# Side-chain changes in a minibinder against an ASCH domain protein

The surface covered by the binder was a patchwork of strands, helices and loops on an ASCH domain-containing protein from Bacillaceae. It presented basic and acidic side chains alongside isoleucine, proline and tyrosine. The binder was a helical miniprotein of 66 residues.

Target sequence: MEHTMRLNETPFYSMKSGRKKVEVRLNDEKRRRVKVGDTITFTKIPEGNETLTVEVISLKQYSSFKEMYENIPASDFDAVGSSIGEMVEQTYQIYSPEKEKEWGTLAIIIRLMDGKSHKY

Starting binder sequence: QLSDEERIREMAEIAEQAEPENQQGFRILVRRGASFEELVRFLREAAVDEGNETLKERVRELEALQ

Co-folded model of the target and the binder:
């Protein structure tokens, strides 16, 4: 199945370069539809003029972002040099602890596909 | 009819209900001086991306005030 999501410029280019191998989201209703073997097309925002398509090779659910960061190398998030505490605090600026508790978290392990980027 | 300041505030309140990625994109557009039409379009596209019917209705209400 094909999914679409939106991604800000910095993580978009990190993923396009192959540095970011894991996308971090709340495990909300939209994310719960994602299955291993599906594709995700990310649109770079706010421009909306470039996309990147990846294959989902693994999905890992965690009750907290702290647990996720303890179990996946920081390099896979393109976060070498950041402590787990720093990563958690930065994540809480984006996803609140309340939403984390409500939904849990999802690590989406991805692989870049040939012809992975398209500009309009 | 709302003043420019009130329109920006209303749009920002709607953006706070969007997913974090879309909130960040909205803030970038505001800093770049995007027009009200561009901001409203961005929020509409965000609501579609999220499949968020409540957010779509909020955007429609905002559009009606323009």
């Amino acid at each position: 199945m094909e999914h679409t999501m939106r991604l800000n410029e910095t993580p978009f280019y990190s993923m396009k370069s192959g540095r970011k191998k894991v996308e971090v989201r709340l495990n909300d209703e939209k994310r719960r539809r994602v299955k291993v073997g599906d594709t995700i097309t990310f649109t770079k925002i706010p421009e909306g003029n470039e996309t990147l398509t990846v294959e989902v090779i693994s999905l890992k659910q965690y009750s907290s972002f702290k647990e996720m960061y303890e179990n996946i190398p920081a390099s896979d998030f393109d976060a070498v040099g950041s402590s787990i505490g720093e990563m958690v605090e930065q994540t809480y600026q984006i996803y609140s602890p309340e939403k984390e508790k409500e939904w849990g978290t999802l690590a989406i392990i991805i692989r870049l596909m040939d012809g992975k980027s398209h500009k309009y | 009819q709302l003043s420019d300041e009130e329109r920006i505030r209303e749009m920002a309140e709607i953006a706070e209900q969007a997913e974090p990625e879309n909130q960040q994109g909205f803030r970038i557009l505001v800093r770049r001086g995007a027009s009200f039409e561009e901001l409203v379009r961005f929020l509409r596209e965000a609501a579609v991306d999220e499949g968020n019917e409540t957010l779509k209705e909020r955007v429609r209400e905002l559009e009606a005030l323009q």

Each step altered the best design so far, termed the reference, and was judged against it. All structures and outcomes came from comparing computed models, and none was measured.

## 1. E53P

Against the starting reference, the E53P variant roughly tied on predicted affinity and was not kept. Binder position 53, in helix 4, made no persistent contact with the target as either glutamate or proline.

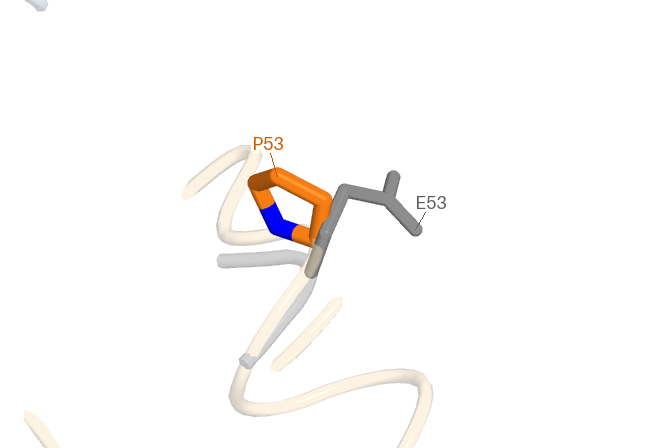
Close-up of E53P, with the old side chain gray and the new one orange; target residues, blue in these close-ups, are too distant to appear here. In every panel, a dashed line is a polar contact in that particular model; only those that persist from model to model count as bonds in the text.

## 2. L29V

With L29V, the complex was predicted to form less readily. Both leucine and valine at this helix 2 position rested against target P46. The shorter, branched valine may have fitted less closely or suited the helix less well, and leucine was retained.

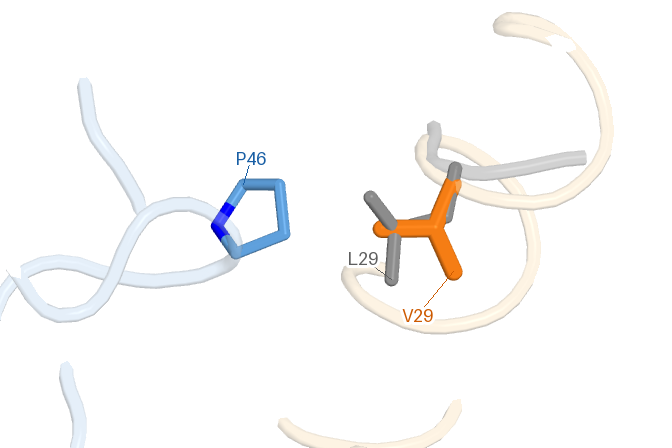
The L29V change beside target P46.

## 3. E21F

The binder carrying E21F was expected to bind far less strongly. Binder E21, in helix 2, had formed a salt bridge with target R25, a hydrogen bond to Y95 and a backbone hydrogen bond to N8. Phenylalanine instead lay against target R6, L7, R25 and I94, and this packing apparently could not replace the polar bonds.

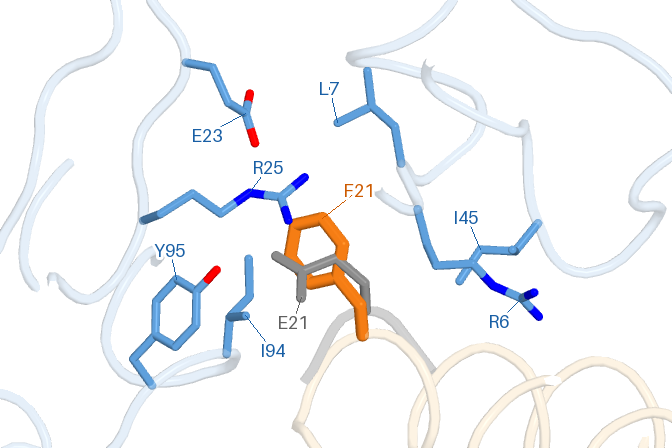
The E21F change among target R6, L7, E23, R25, I45, I94 and Y95.

## 4. F42Y

The F42Y variant lost to the reference on modelled affinity. Either ring, projecting from helix 3, packed against target I45 and P46, but with tyrosine the backbone hydrogen bond between binder E21 and target N8 disappeared. Accommodating the hydroxyl may have shifted the binder.

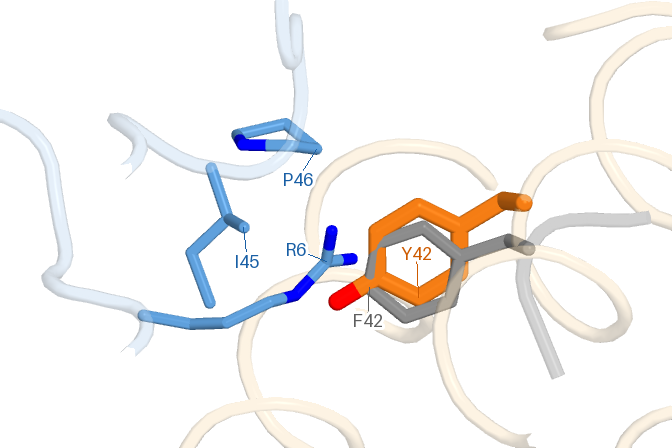
The F42Y change with target R6, I45 and P46.

## 5. N22Q

After N22Q, the complex was computed to form far less readily. Binder N22, in helix 2, had lain against target R6 and hydrogen-bonded to it, whereas the variant could not be placed reliably. Since glutamine retained the amide, its extra length was the likely difficulty.

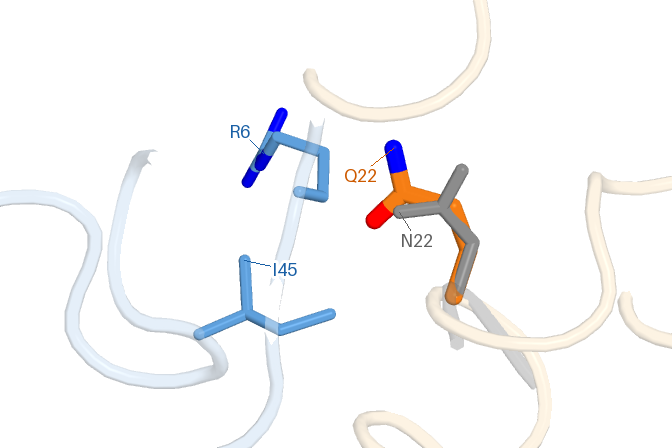
The N22Q change near target R6 and I45.

## 6. E21Y

With E21Y, the binder was predicted to hold the target far less strongly. No dependable binding arrangement emerged. Tyrosine offered a hydroxyl, but it was bulky and lacked the charge that had paired binder E21 with target R25, probably the same shortcomings as phenylalanine.

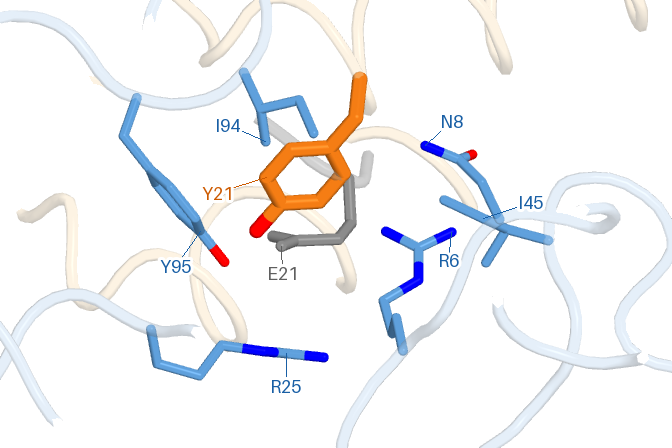
The E21Y change with target R6, N8, R25, I45, I94 and Y95.

## 7. D49P

The D49P variant fell far behind the reference in predicted affinity. Binder D49, in helix 3, had touched target R6 and engaged K30 through a salt bridge and a backbone hydrogen bond. Proline removed the charge and may have distorted the helix, although the variant's placement was too uncertain to show this.

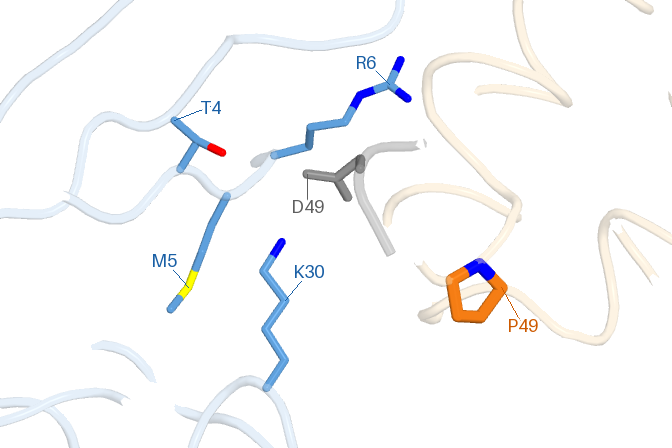
The D49P variant laid onto the earlier design's pose, with target T4, M5, R6 and K30.

## 8. N22D

Once the binder underwent N22D, the complex was predicted to form more readily, and this variant became the reference. Aspartate preserved the packing against target R6 while turning a hydrogen bond into a salt bridge. Binder D49 also switched its salt bridge from target K30 to R6. Adding negative charge without adding length seemed to suit this arginine.

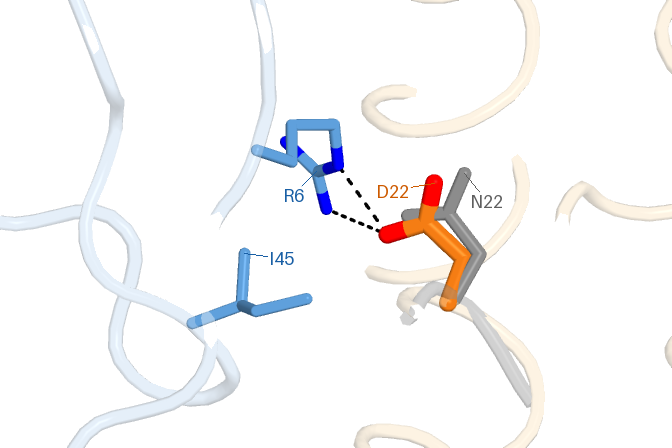
The N22D change near target R6 and I45.

## 9. E45D

The binder bearing E45D was expected to bind about as strongly as the reference, which stayed unchanged. Both acids at this helix 3 position only grazed target R6, so shortening the side chain presumably had little to disturb.

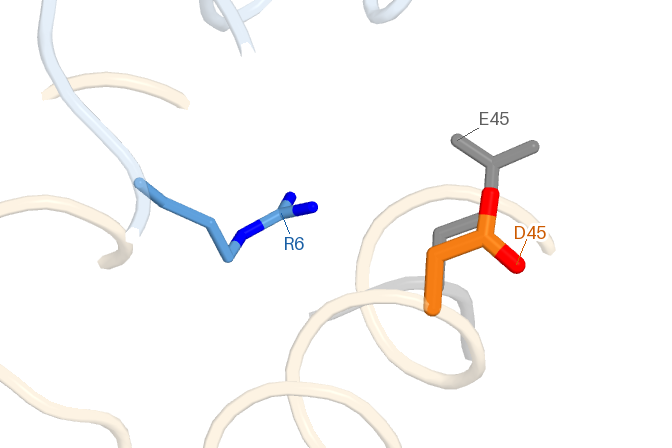
The E45D change beside target R6.

## 10. E19Q+D22S+R32H

Against the reference, E19Q+D22S+R32H lost heavily on computed affinity. All the replaced binder residues had formed salt bridges: loop residue E19 with target R31, D22 with target R6, and R32 of helix 2 with target E9 and E47. The variant had no well-defined position on the target. Loss of charge pairing was a plausible cause, but no single change could be blamed.

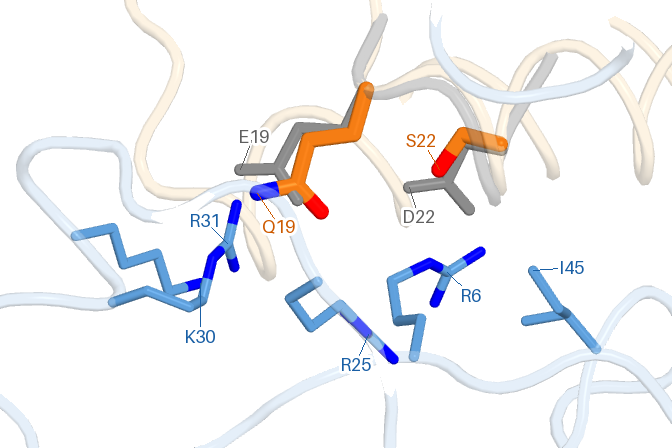
The E19Q and D22S changes laid onto the earlier design's pose, with target R6, R25, K30, R31 and I45.

## 11. Q24H+I28G+A46D

With Q24H+I28G+A46D, the complex was modelled as forming less readily. In binder helix 2, H24 kept glutamine's contact with target I94 but lost the hydrogen bond and packing with N8, while G28 gave up isoleucine's contact with target P46. In helix 3, D46 formed a salt bridge with target R6, which alanine had scarcely reached, and binder E50 gained one with target K30. The losses, perhaps compounded by glycine's flexibility, apparently outweighed these gains, though the individual effects were not separated.

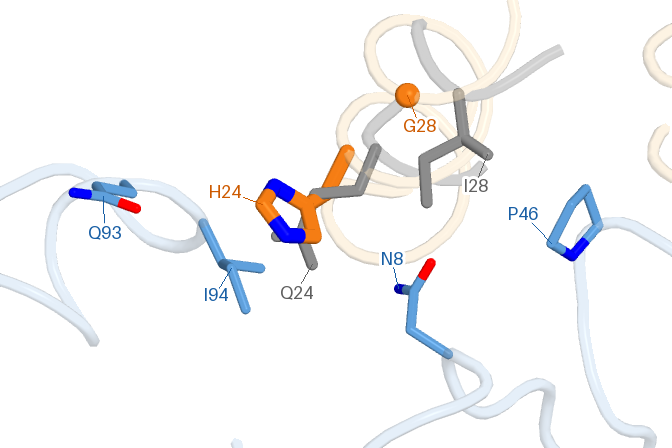
The Q24H and I28G changes with target N8, P46, Q93 and I94.

## 12. F42H

The binder carrying F42H was predicted to bind more strongly, and the change joined N22D in the reference. Histidine remained against target P46 but gave up I45. Meanwhile, binder E50 took over from D49 in packing against target R6 and gained a salt bridge with target K30. The smaller, more polar ring may have let helix 3 settle more favorably.

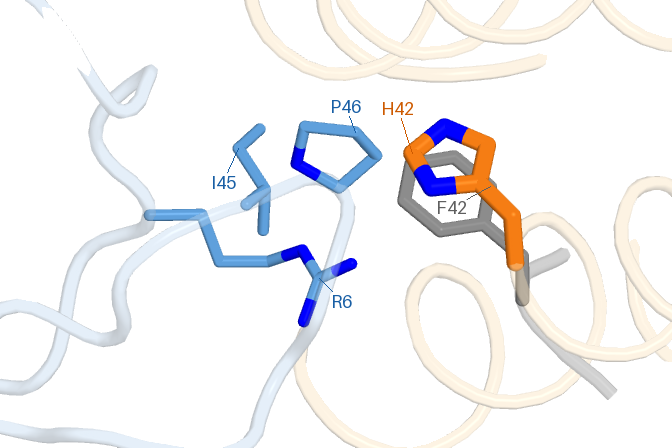
The F42H change with target R6, I45 and P46.

## 13. E21Y+E45W+A46W

The E21Y+E45W+A46W variant trailed the reference by a wide margin in predicted affinity. It yielded no trustworthy docking geometry. Binder E45 and A46 had made only glancing contacts, whereas E21 had bonded to target N8, R25 and Y95. E21Y alone had been very damaging in step 6, so the effect of the tryptophans remained unknown.

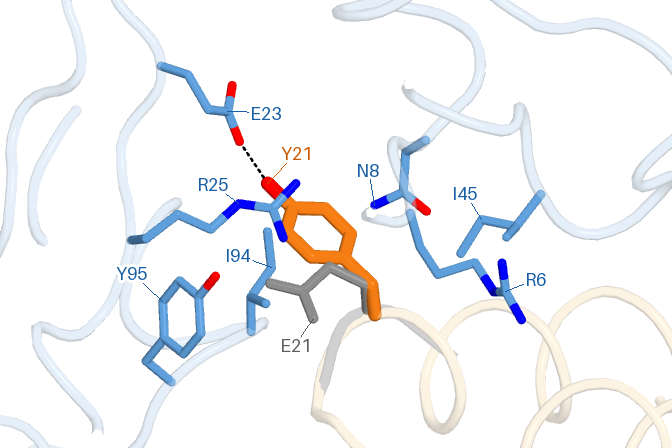
The E21Y change among target R6, N8, E23, R25, I45, I94 and Y95.

## 14. E50Y

Following E50Y, the complex was expected to form less readily. Tyrosine, in helix 3, packed against target M5 and R6 and hydrogen-bonded to the R6 backbone, but glutamate's salt bridge with K30 was gone. Binder E21 also lost its hydrogen bond to target Y95 and its packing with R25 and Y95, suggesting that the new local contacts came at a cost elsewhere.

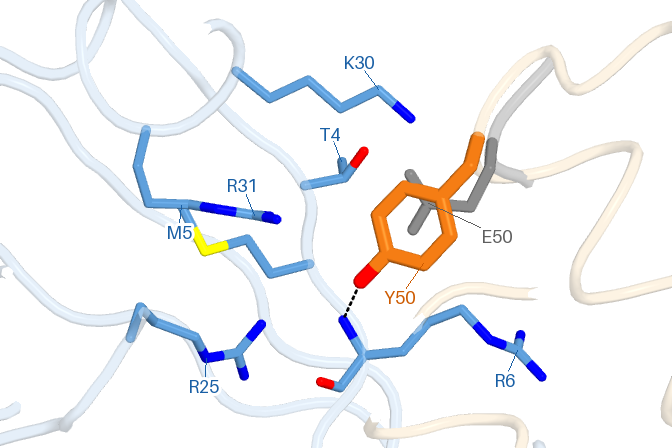
The E50Y change with target T4, M5, R6, R25, K30 and R31.

## 15. Q17L+Q24Y+V30I

With Q17L+Q24Y+V30I, the binder was computed to bind more strongly, and all three changes entered the reference. Binder Y24 gave up glutamine's hydrogen bond to target N8 but still packed against N8 and I94, while adding contact with Q93 and a hydrogen bond to Q90. Binder R32 lost its salt bridge with target E47. Binder positions 17, in helix 1, and 30, in helix 2, had no lasting target contact before or after. The tyrosine offered the most visible explanation, but its contribution was not isolated.

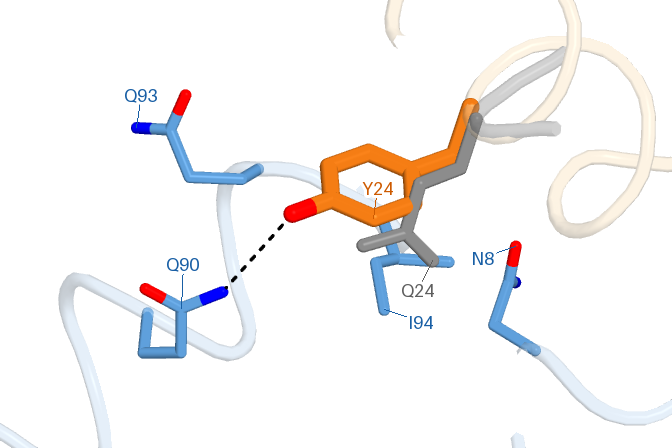
The Q24Y change with target N8, Q90, Q93 and I94.

## 16. D22N

Against the reference, the D22N variant lost greatly on modelled affinity. Asparagine still touched target R6, but with a hydrogen bond in place of the salt bridge. Binder D49 also lost its salt bridge with R6, and the hydrogen bonds from binder E21 to target N8 and from binder Y24 to target Q90 vanished. Together with step 8, this suggested that the charge at position 22 helped to align the wider interface.

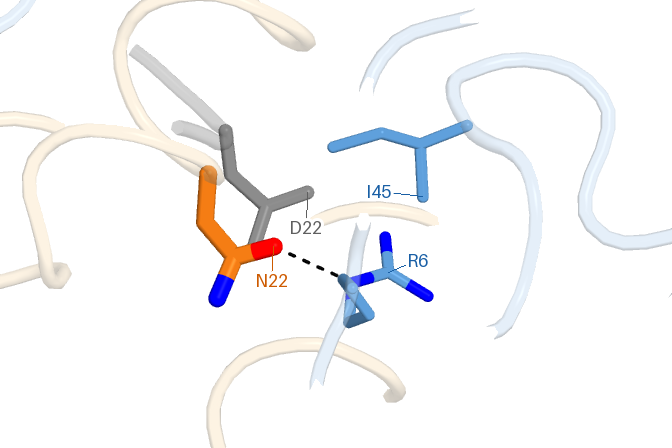
The D22N change near target R6 and I45.

## 17. R27K

After R27K, the complex was predicted to form about as readily, and the reference was retained. Binder R27, in helix 2, had hydrogen-bonded to the backbone of target Q93, which lysine merely brushed. The bond from binder Y24 to target Q90 was also lost, implying that neither bond was essential.

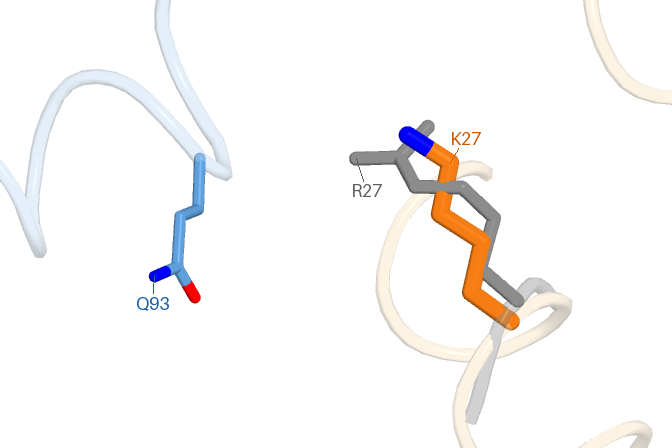
The R27K change beside target Q93.

## 18. E53P

When E53P was applied to the current reference, the binder was expected to bind less strongly, unlike in step 1. Position 53 again made no sustained target contact, although binder Y24 lost its bond to target Q90 and binder E50 its packing against target R6. Proline may have acted through the backbone, but the contacts did not clearly explain the difference between the two steps.

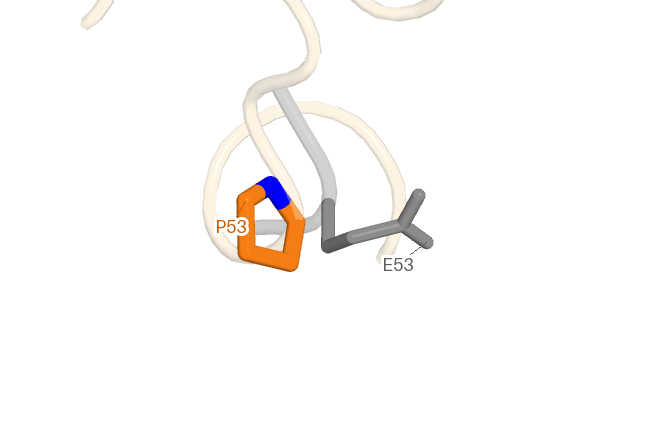
The E53P change, with no target residue near enough to be drawn.

## The final design and the preferences of the target

The best design was that of step 15, which carried Q17L+N22D+Q24Y+V30I+F42H. It was predicted to bind far better than the starting design, and its interface was modelled with confidence.

Final binder sequence: QLSDEERIREMAEIAELAEPEDQYGFRILIRRGASFEELVRHLREAAVDEGNETLKERVRELEALQ

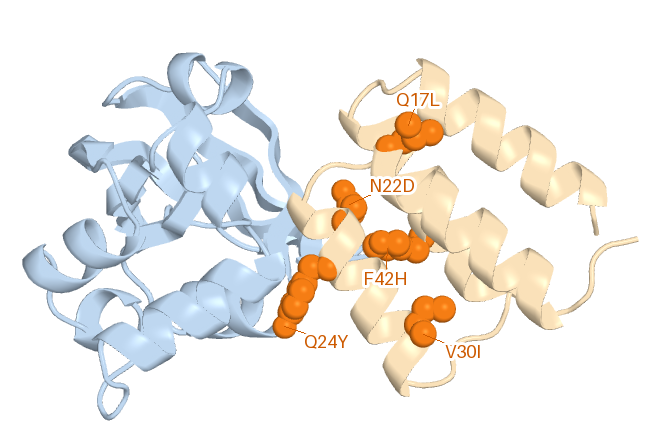
The whole final complex, with the target pale blue, the binder pale orange and the side chains that differ from the start as orange spheres.

The predictions favored acidic binder side chains facing the target's basic residues. The clearest cases were glutamate at position 21, paired with target R25 and Y95, and aspartate at 22, paired with target R6. Binder D49 and E50 extended this pattern to target R6 and K30, respectively. Against target P46, the models preferred leucine to valine at binder position 29, and histidine to phenylalanine or tyrosine at 42. Tyrosine at 24 appeared to suit the target helix bearing Q90, Q93 and I94, although it was tested only alongside other changes.

The predictions argued against aromatic replacements at binder positions 21 and 50, neutral amides at 22, and proline at 49 or, in the improved binder, at 53. Where added packing came at the expense of a salt bridge to target R25 or K30, the models favored keeping the charge pair.